# Tuning an antibody Fv against ferredoxin

Target ferredoxin: MAIMITDECINCGACEPECPNNAIYEGGAEWRLSDGTSLHGPQTTPMGNSYDADEANPPKSMDIYFIVTDKCTECQGFHDEPQCAAVCPVDCCVDDPDHRETQEQLLAKKAFLHL

Starting Fv: VH: DVQLQESGPSLVKPSQTLSLTCSVTGDSITSQPWSWIRKFPGNRLEYMGYVKRKGDAEYNPSLKSRISITRDTSKNQYYLDLNSVTTEDTATYYCANAALQYWGQGTLVTVSA VL: DIVLTQSPATLSVTPGNSVSLSCRASQSIRRVLHWYQQKSHESPRLLIKAASKLESGIPSRFSGSGSGTDFTLSINSVETEDFGMYFCQQTIELPFTFGGGTKLEIK

Predicted structure:
């Protein structure tokens, strides 16, 4: 499953630099599909969502760090386990039950983000 | 802008309870976790604990038997109660958000007979 | 508890020179280390999160580096407003401990 951040987050920021795809953002920050990826211009993600990779999107949360699901590979192909969960002092980086993905799907997502 | 202000007594006798209030403006007390930190003479800082968005708290294990951090959402305030104080609890007490981005000005509390 | 050891305890510097402050952890804290400045009669100010992320509004002459157990705060071309105390803090596990501080003072 993709990773999500719960309201247990204390906003320490430890998780953000651990993400190999730049999928994690501070609350209130705009995000781009192109951040930390090789993507540019119009894209349709493996999850079926369409973006212009270079255009800003509104924050998913104003109050906590958040994870952009289309950029989250659960660190598959980079690490044995999600690194954001490994550094969180309050265990707020958890499986997202609404986004169940197989290892094959996650590796395909990695290949998509880093063409 | 988020602003925090500590209030409470500057002098507390040994064995009594140290009670402080933090008043928060510019943000709701329920939008993020809020903490208490103290600085002892000699520049030693200690993270005492924080109250979560849902209202329960997490404490430094060294204080867990005598600390309570609570809040009143209608007043947009949160509180420190430290029981059974000794002269070793003399410190400057700060309120801050849990990430320590926003700090109160600090209040010196002296524990003395 | 994770112990953070800061060195030197005091660092004297002439404005315009560059300095590095050390923080060493008793066990790996990965990159979960934060840096604070406290000037006389002021509250602490967050400078750097997670070893190297500069906080908004902090001058670019401040930078942080390190991972595991060894961390460095660097100040490039120290200004007179930079004198004061510097503290490191870990938040990888409770209790969130601080280092003992480094005093940066004018030479």
């Amino acid at each position: 499953m993709a990773i999500m951040i719960t309201d247990e987050c204390i906003n320490c920021g430890a998780c953000e630099p651990e993400c190999p795809n730049n999928a994690i953002y501070e609350g209130g920050a705009e995000w781009r599909l192109s951040d930390g990826t090789s993507l540019h211009g119009p894209q349709t993600t493996p999850m079926g969502n369409s973006y212009d990779a270079d255009e800003a999107n509104p924050p998913k949360s104003m109050d906590i760090y958040f994870i952009v699901t289309d950029k989250c590979t659960e660190c598959q192909g980079f690490h044995d386990e999600p690194q954001c969960a490994a550094v969180c002092p309050v265990d707020c980086c958890v499986d997202d039950p609404d986004h169940r993905e197989t290892q094959e799907q996650l590796l395909a997502k990695k290949a998509f983000l880093h063409l | 802008d988020v602003q925090l202000q500590e209030s409470g007594p500057s002098l507390v006798k040994p064995s009594q309870t140290l009670s402080l209030t933090c008043s928060v403006t510019g943000d709701s007390i329920t939008s993020q976790p809020w903490s208490w930190i103290r600085k002892f003479p000699g520049n030693r800082l200690e993270y005492m604990g924080y109250v979560k968005r849902k209202g329960d708290a997490e404490y430094n294990p060294s204080l867990k038997s005598r600390i309570s951090i609570t809040r009143d959402t209608s007043k947009n305030q949160y509180y420190l109660d430290l029981n059974s104080v000794t002269t070793e609890d003399t410190a400057t007490y700060y309120c801050a958000n849990a990430a320590l981005q926003y700090w109160g000005q600090g209040t010196l509390v002296t524990v003395s007979a | 508890d994770i112990v953070l050891t800061q060195s030197p305890a005091t660092l004297s510097v002439t404005p315009g020179n560059s300095v590095s402050l050390s923080c060493r952890a008793s066990q790996s804290i990965r990159r979960v280390l934060h840096w604070y400045q406290q000037k006389s009669h002021e509250s602490p100010r967050l400078l750097i999160k997670a070893a190297s992320k500069l906080e908004s509004g902090i001058p670019s002459r401040f930078s942080g580096s390190g991972s595991g157990t060894d961390f460095t705060l660097s100040i490039n071309s120290v200004e007179t407003e930079d004198f004061g105390m510097y503290f490191c803090q870990q938040t990888i596990e409770l209790p969130f401990t601080f280092g003992g501080g480094t005093k940066l003072e004018i030479k």

The site combined the target's D7–E18 stretch, running from a loop into a helix, with Q83–V90 and nearby loop residues, including E26 and D63. Target I10 sat among heavy P33, Y50 and A98 and light F96. Around it, heavy K52 paired with target E8, light K53 with target E16, and light R30 and R31 with target E18.

All structures and effects on binding here were computed, not measured, and reflect how a structure predictor judged the interface. Numbering is sequential along each chain, not an antibody scheme.

## 1. Light R30W

Light R30W left predicted affinity about the same. In CDR-L1, arginine had made a salt bridge to target E18, hydrogen-bonded to Q83 and touched V87. Tryptophan instead lay against target Q83, A86 and V87, while light K49 gained a salt bridge to target E26. Gains and losses apparently balanced, and the starting design remained the current lead.

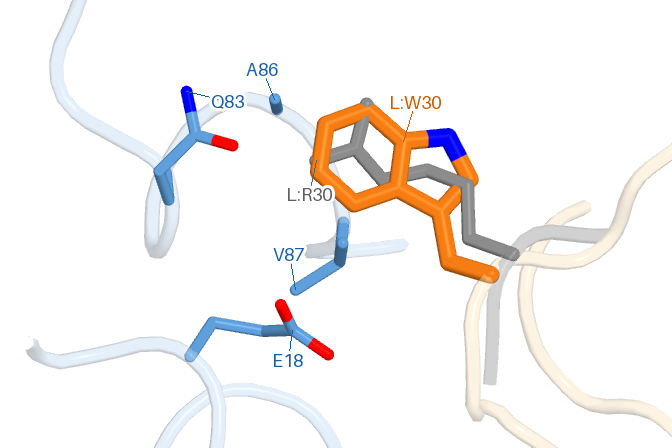
Light R30W beside target E18, Q83, A86 and V87, with the old side chain gray, the new one orange and target residues blue. The close-ups each come from a single predicted structure, whose polar contacts are dashed; the text follows the consensus of the predictions, so the two can differ.

## 2. Light I92P

Predicted affinity fell sharply with light I92P. This CDR-L3 isoleucine had only grazed target V87 and P89, yet the variant could not be placed reliably. Proline restricts the backbone and removes its amide hydrogen, so it may have distorted the loop.

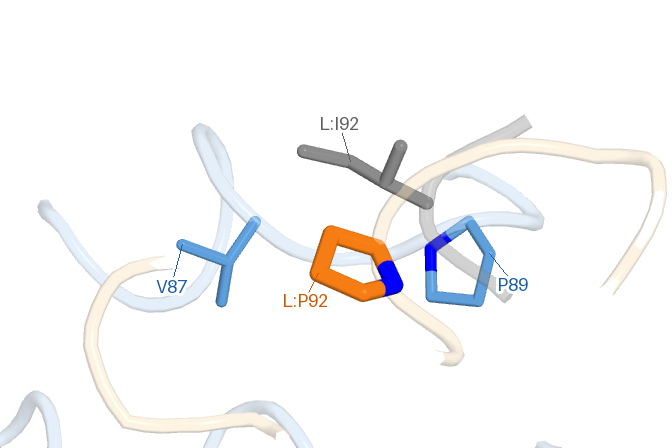
Light I92P with target V87 and P89.

## 3. Light F96Y

The light F96Y variant was predicted to bind far more weakly. Phenylalanine in CDR-L3 had rested against target I10 and P89, and tyrosine gave no trustworthy complex. Its added hydroxyl perhaps lacked room or a hydrogen-bond partner in this nonpolar spot.

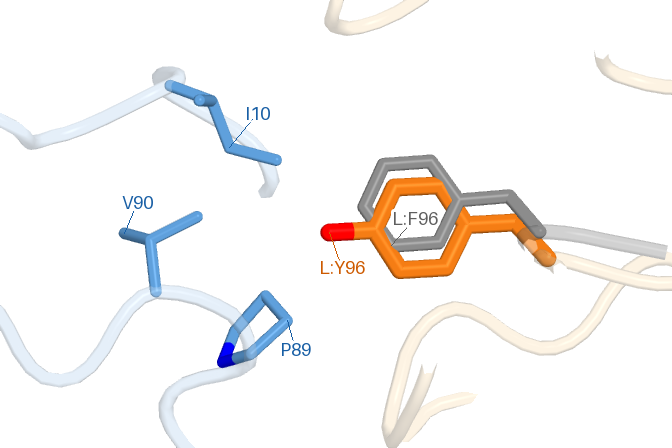
Light F96Y with target I10, P89 and V90.

## 4. Heavy Y50D

Heavy Y50D caused a large drop in predicted affinity. The CDR-H2 tyrosine had covered part of target I10, and the variant's binding position was uncertain. A short, negative side chain probably suited neither that hydrophobic residue nor the acidic surface around it.

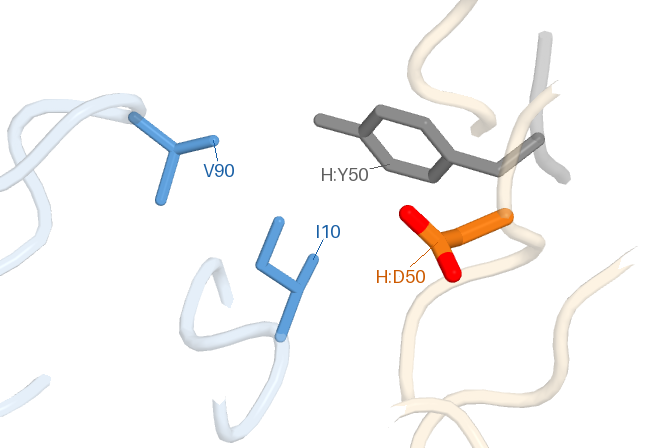
Heavy Y50D with target I10 and V90.

## 5. Heavy P33Y

With heavy P33Y, predicted binding became much weaker. The compact CDR-H1 proline had sat against target I10, and no dependable arrangement emerged with tyrosine. The larger ring may have crowded I10, or losing proline may have reshaped the loop.

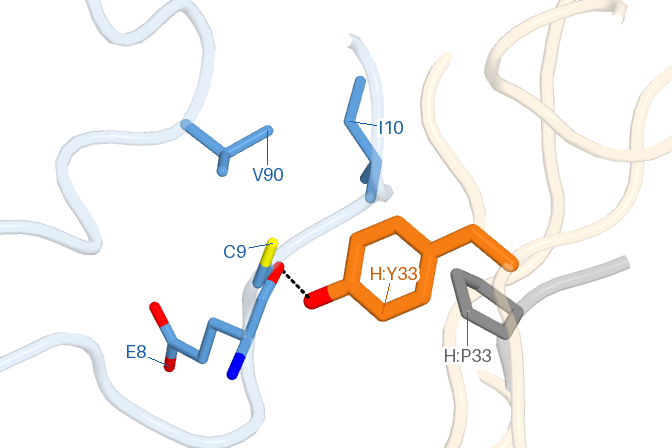
Heavy P33Y with target E8, C9, I10 and V90.

## 6. Light I92V + light F96M

Light I92V + light F96M lowered predicted affinity. Valine, like isoleucine, only skimmed the target, while methionine kept the contact with target I10 but lost P89. That loss is a plausible cause, although neither mutation was tested alone.

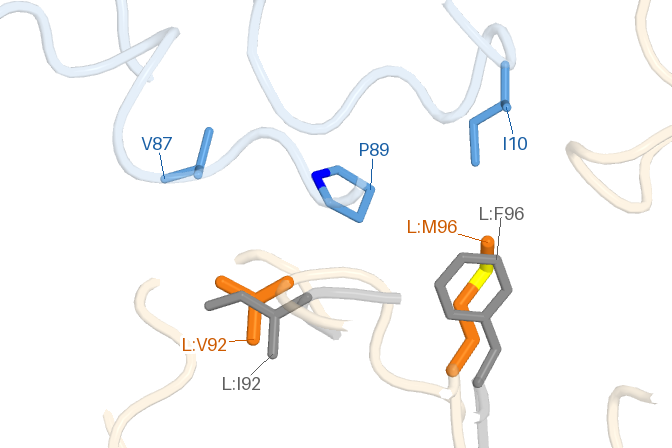
Light I92V + light F96M with target I10, V87 and P89.

## 7. Light A50V

Predicted affinity rose with light A50V. Alanine in CDR-L2 had scarcely reached target G13, A14 and P17, whereas valine packed against them. Filling that gap seemed to outweigh a lost contact between light V32 and target V87. This variant became the current lead.

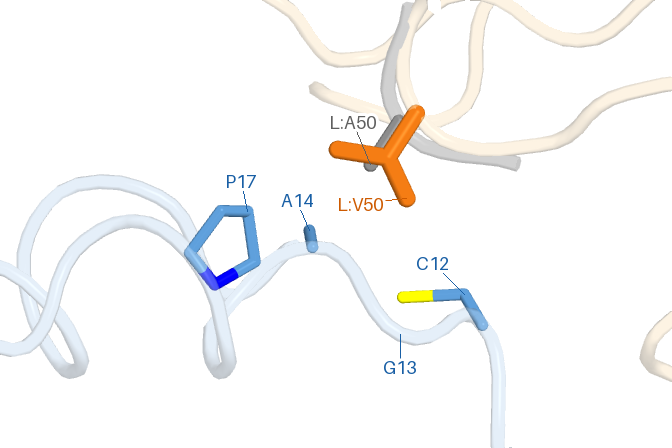
Light A50V with target C12, G13, A14 and P17.

## 8. Light R30W + light L94Q

Light R30W + light L94Q was predicted to bind more tightly than the current lead. Tryptophan again traded polar bonds for packing across target Q83, A86 and V87. The CDR-L3 glutamine brushed target P89, as leucine had, and also V90, while light I92 settled against target V87.

R30W alone had made little difference, but that was before light A50V, so the gain could reflect L94Q or an interplay among the mutations. Both were carried forward.

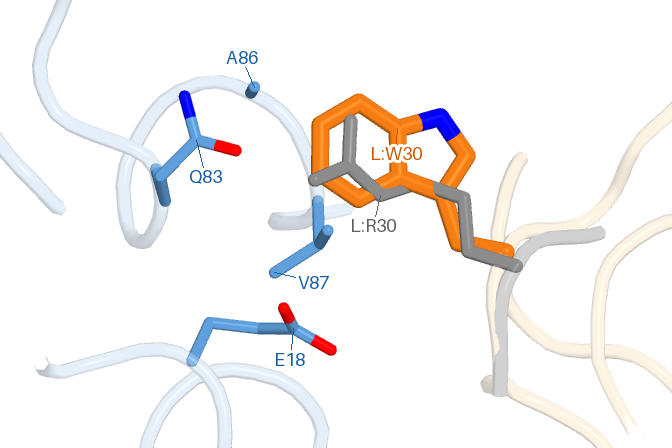
Light R30W with target E18, Q83, A86 and V87.

## 9. Heavy S31R + heavy Y50R

Predicted affinity dropped steeply for heavy S31R + heavy Y50R. Serine in CDR-H1 had been marginal to target D63, and tyrosine had packed against target I10. No reliable complex emerged, and the two effects could not be separated. Extra positive charge was evidently no guarantee, even against an acidic target.

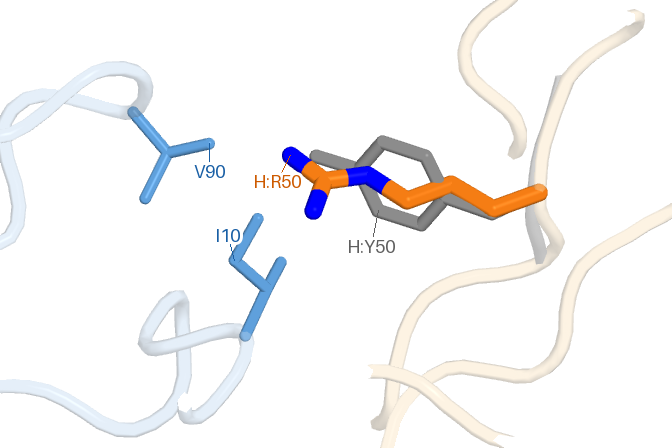
Heavy Y50R with target I10 and V90, the variant overlaid on the earlier design's pose.

## 10. Heavy Y50M + heavy R53N

Together, heavy Y50M + heavy R53N greatly weakened predicted binding. Methionine still touched target I10. The CDR-H2 arginine had hydrogen-bonded to the backbone of target D7, C9 and D63, but the shorter asparagine reached only D7. Heavy D56 also ended up near target E8, bringing like charges together. Lost bonds, repulsion and the missing aromatic ring could all have contributed.

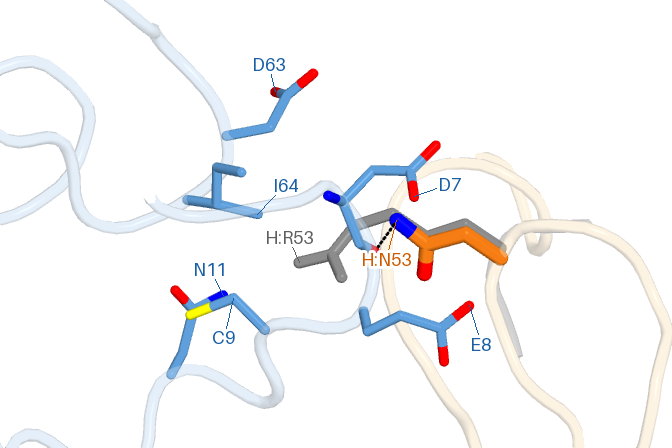
Heavy R53N with target D7, E8, C9, N11, D63 and I64.

## 11. Heavy R53L

The heavy R53L variant was predicted to bind more weakly. Leucine lay against target D7 and I64, while heavy K54 picked up contact with target D7 and light V32 with target V87. This packing apparently could not replace arginine's hydrogen bonds to the target backbone, which a leucine side chain cannot form.

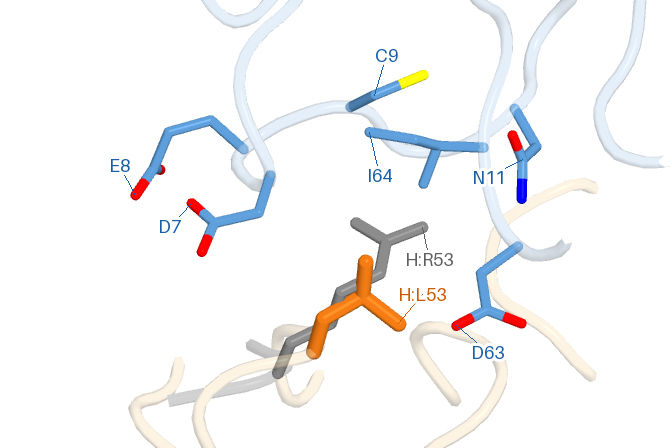
Heavy R53L with target D7, E8, C9, N11, D63 and I64.

## 12. Light T91F

Light T91F raised predicted affinity. Threonine in CDR-L3 had made only glancing contact with target C12 and P89. Phenylalanine reached target I10 and C12, probably extending the hydrophobic enclosure around I10.

Elsewhere, light H34 gained a hydrogen bond to the target C12 backbone, and light W30 met target E18. Light K49 exchanged a hydrogen bond to the target N11 backbone for a salt bridge to E26, and light V50 lost target G13 and A14. The benefit may therefore have included a broader resettling. This variant became the current lead.

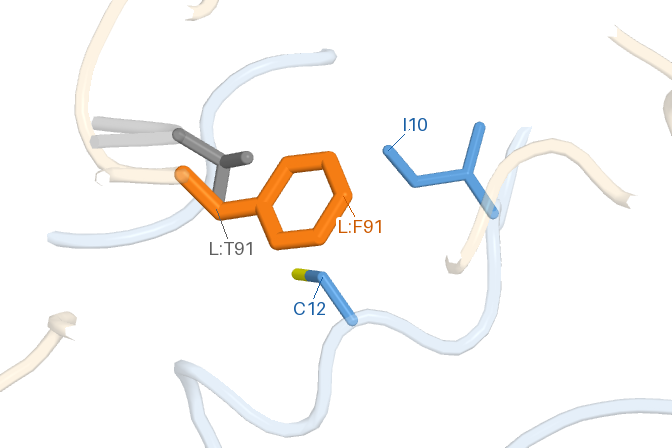
Light T91F with target I10 and C12.

## 13. Light I92L

Predicted affinity was essentially unchanged by light I92L. Leucine rested on target V87 as isoleucine had, suggesting that the branching pattern mattered little here. The current lead kept isoleucine.

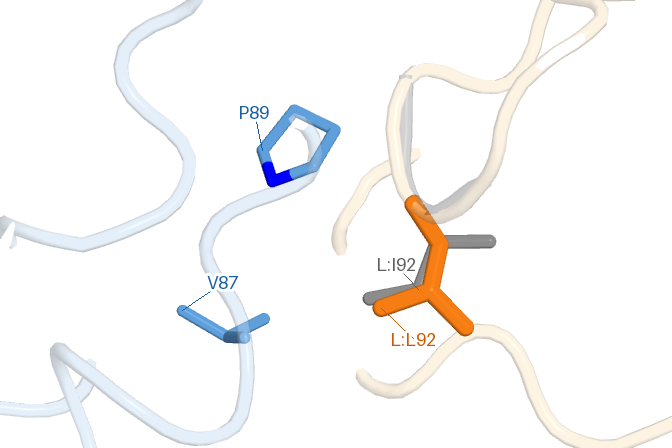
Light I92L with target V87 and P89.

## 14. Heavy Y50D + light F96V

Heavy Y50D + light F96V was predicted to bind far more weakly. The pair stripped aromatic rings from around target I10 and left no convincing binding mode. Heavy Y50D alone had been very damaging in the starting design, so valine's share remained unknown.

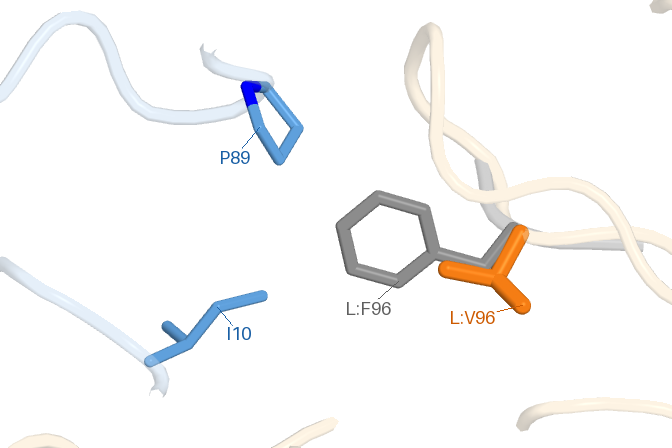
Light F96V with target I10 and P89.

## 15. Heavy S31T

Heavy S31T made no appreciable difference to predicted affinity. Threonine, like serine, hardly reached target D63, so its extra methyl group seemed to add nothing. The mutation was not kept.

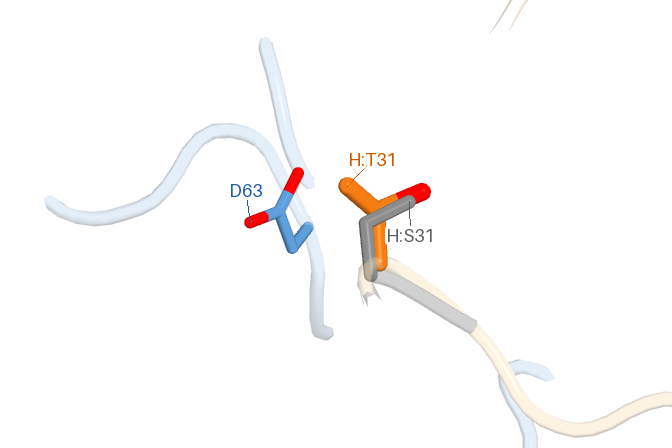
Heavy S31T with target D63.

## 16. Heavy S31K

With heavy S31K, predicted affinity held steady. The longer lysine made fuller contact with target D63 than serine had, but formed no salt bridge, which may explain the lack of benefit. The current lead stayed in place.

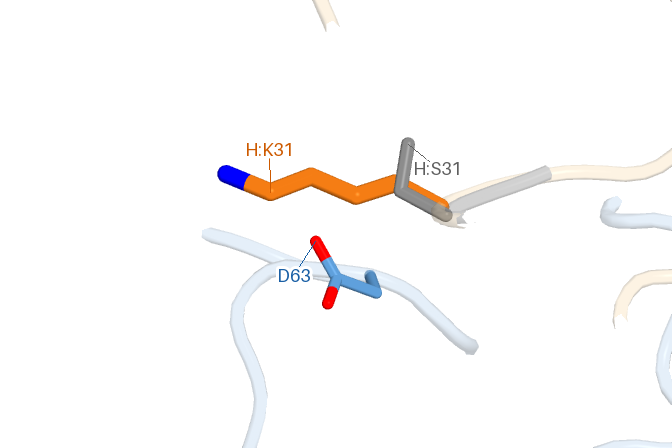
Heavy S31K with target D63.

## What the predictions favored

The best design was variant 12, carrying light R30W + A50V + T91F + L94Q with an unchanged heavy chain. It was predicted to bind far more tightly than the start, with a confidently modelled interface.

Final Fv: VH: DVQLQESGPSLVKPSQTLSLTCSVTGDSITSQPWSWIRKFPGNRLEYMGYVKRKGDAEYNPSLKSRISITRDTSKNQYYLDLNSVTTEDTATYYCANAALQYWGQGTLVTVSA VL: DIVLTQSPATLSVTPGNSVSLSCRASQSIWRVLHWYQQKSHESPRLLIKVASKLESGIPSRFSGSGSGTDFTLSINSVETEDFGMYFCQQFIEQPFTFGGGTKLEIK

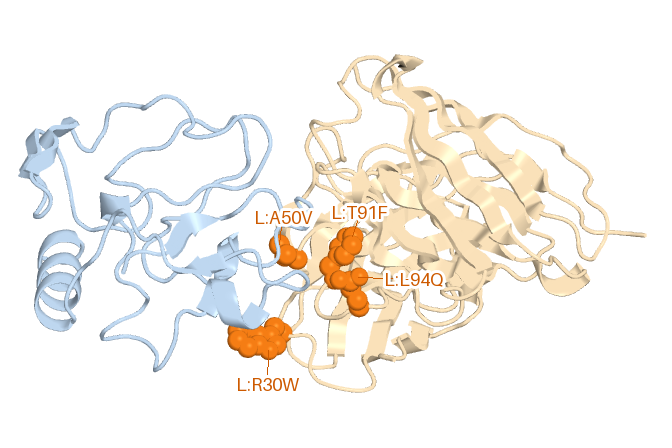
The final complex, with ferredoxin pale blue, the Fv pale orange and side chains that differ from the start as orange spheres.

The predictions favored a snug, largely nonpolar pocket around target I10: compact heavy P33 and A98, with aromatic heavy Y50, light F91 and light F96. Beside it, they favored arginine at heavy 53, long enough to donate hydrogen bonds to separate stretches of target backbone.

Further out, they preferred valine to alanine at light 50, near target P17. Against target V87, they accepted tryptophan at light 30 and isoleucine or leucine at light 92. Heavy K52 and light R31, K49 and K53 paired with target glutamates, though none was tested by mutation. Heavy 31 tolerated threonine or lysine without gain.

The predictions argued against aspartate at heavy 50, tyrosine at heavy 33 or light 96, proline at light 92, and giving up heavy R53. Overall, they favored adding hydrophobic bulk where a small side chain fell just short of the target's I10–P17 stretch, while preserving the residues already fitted around I10.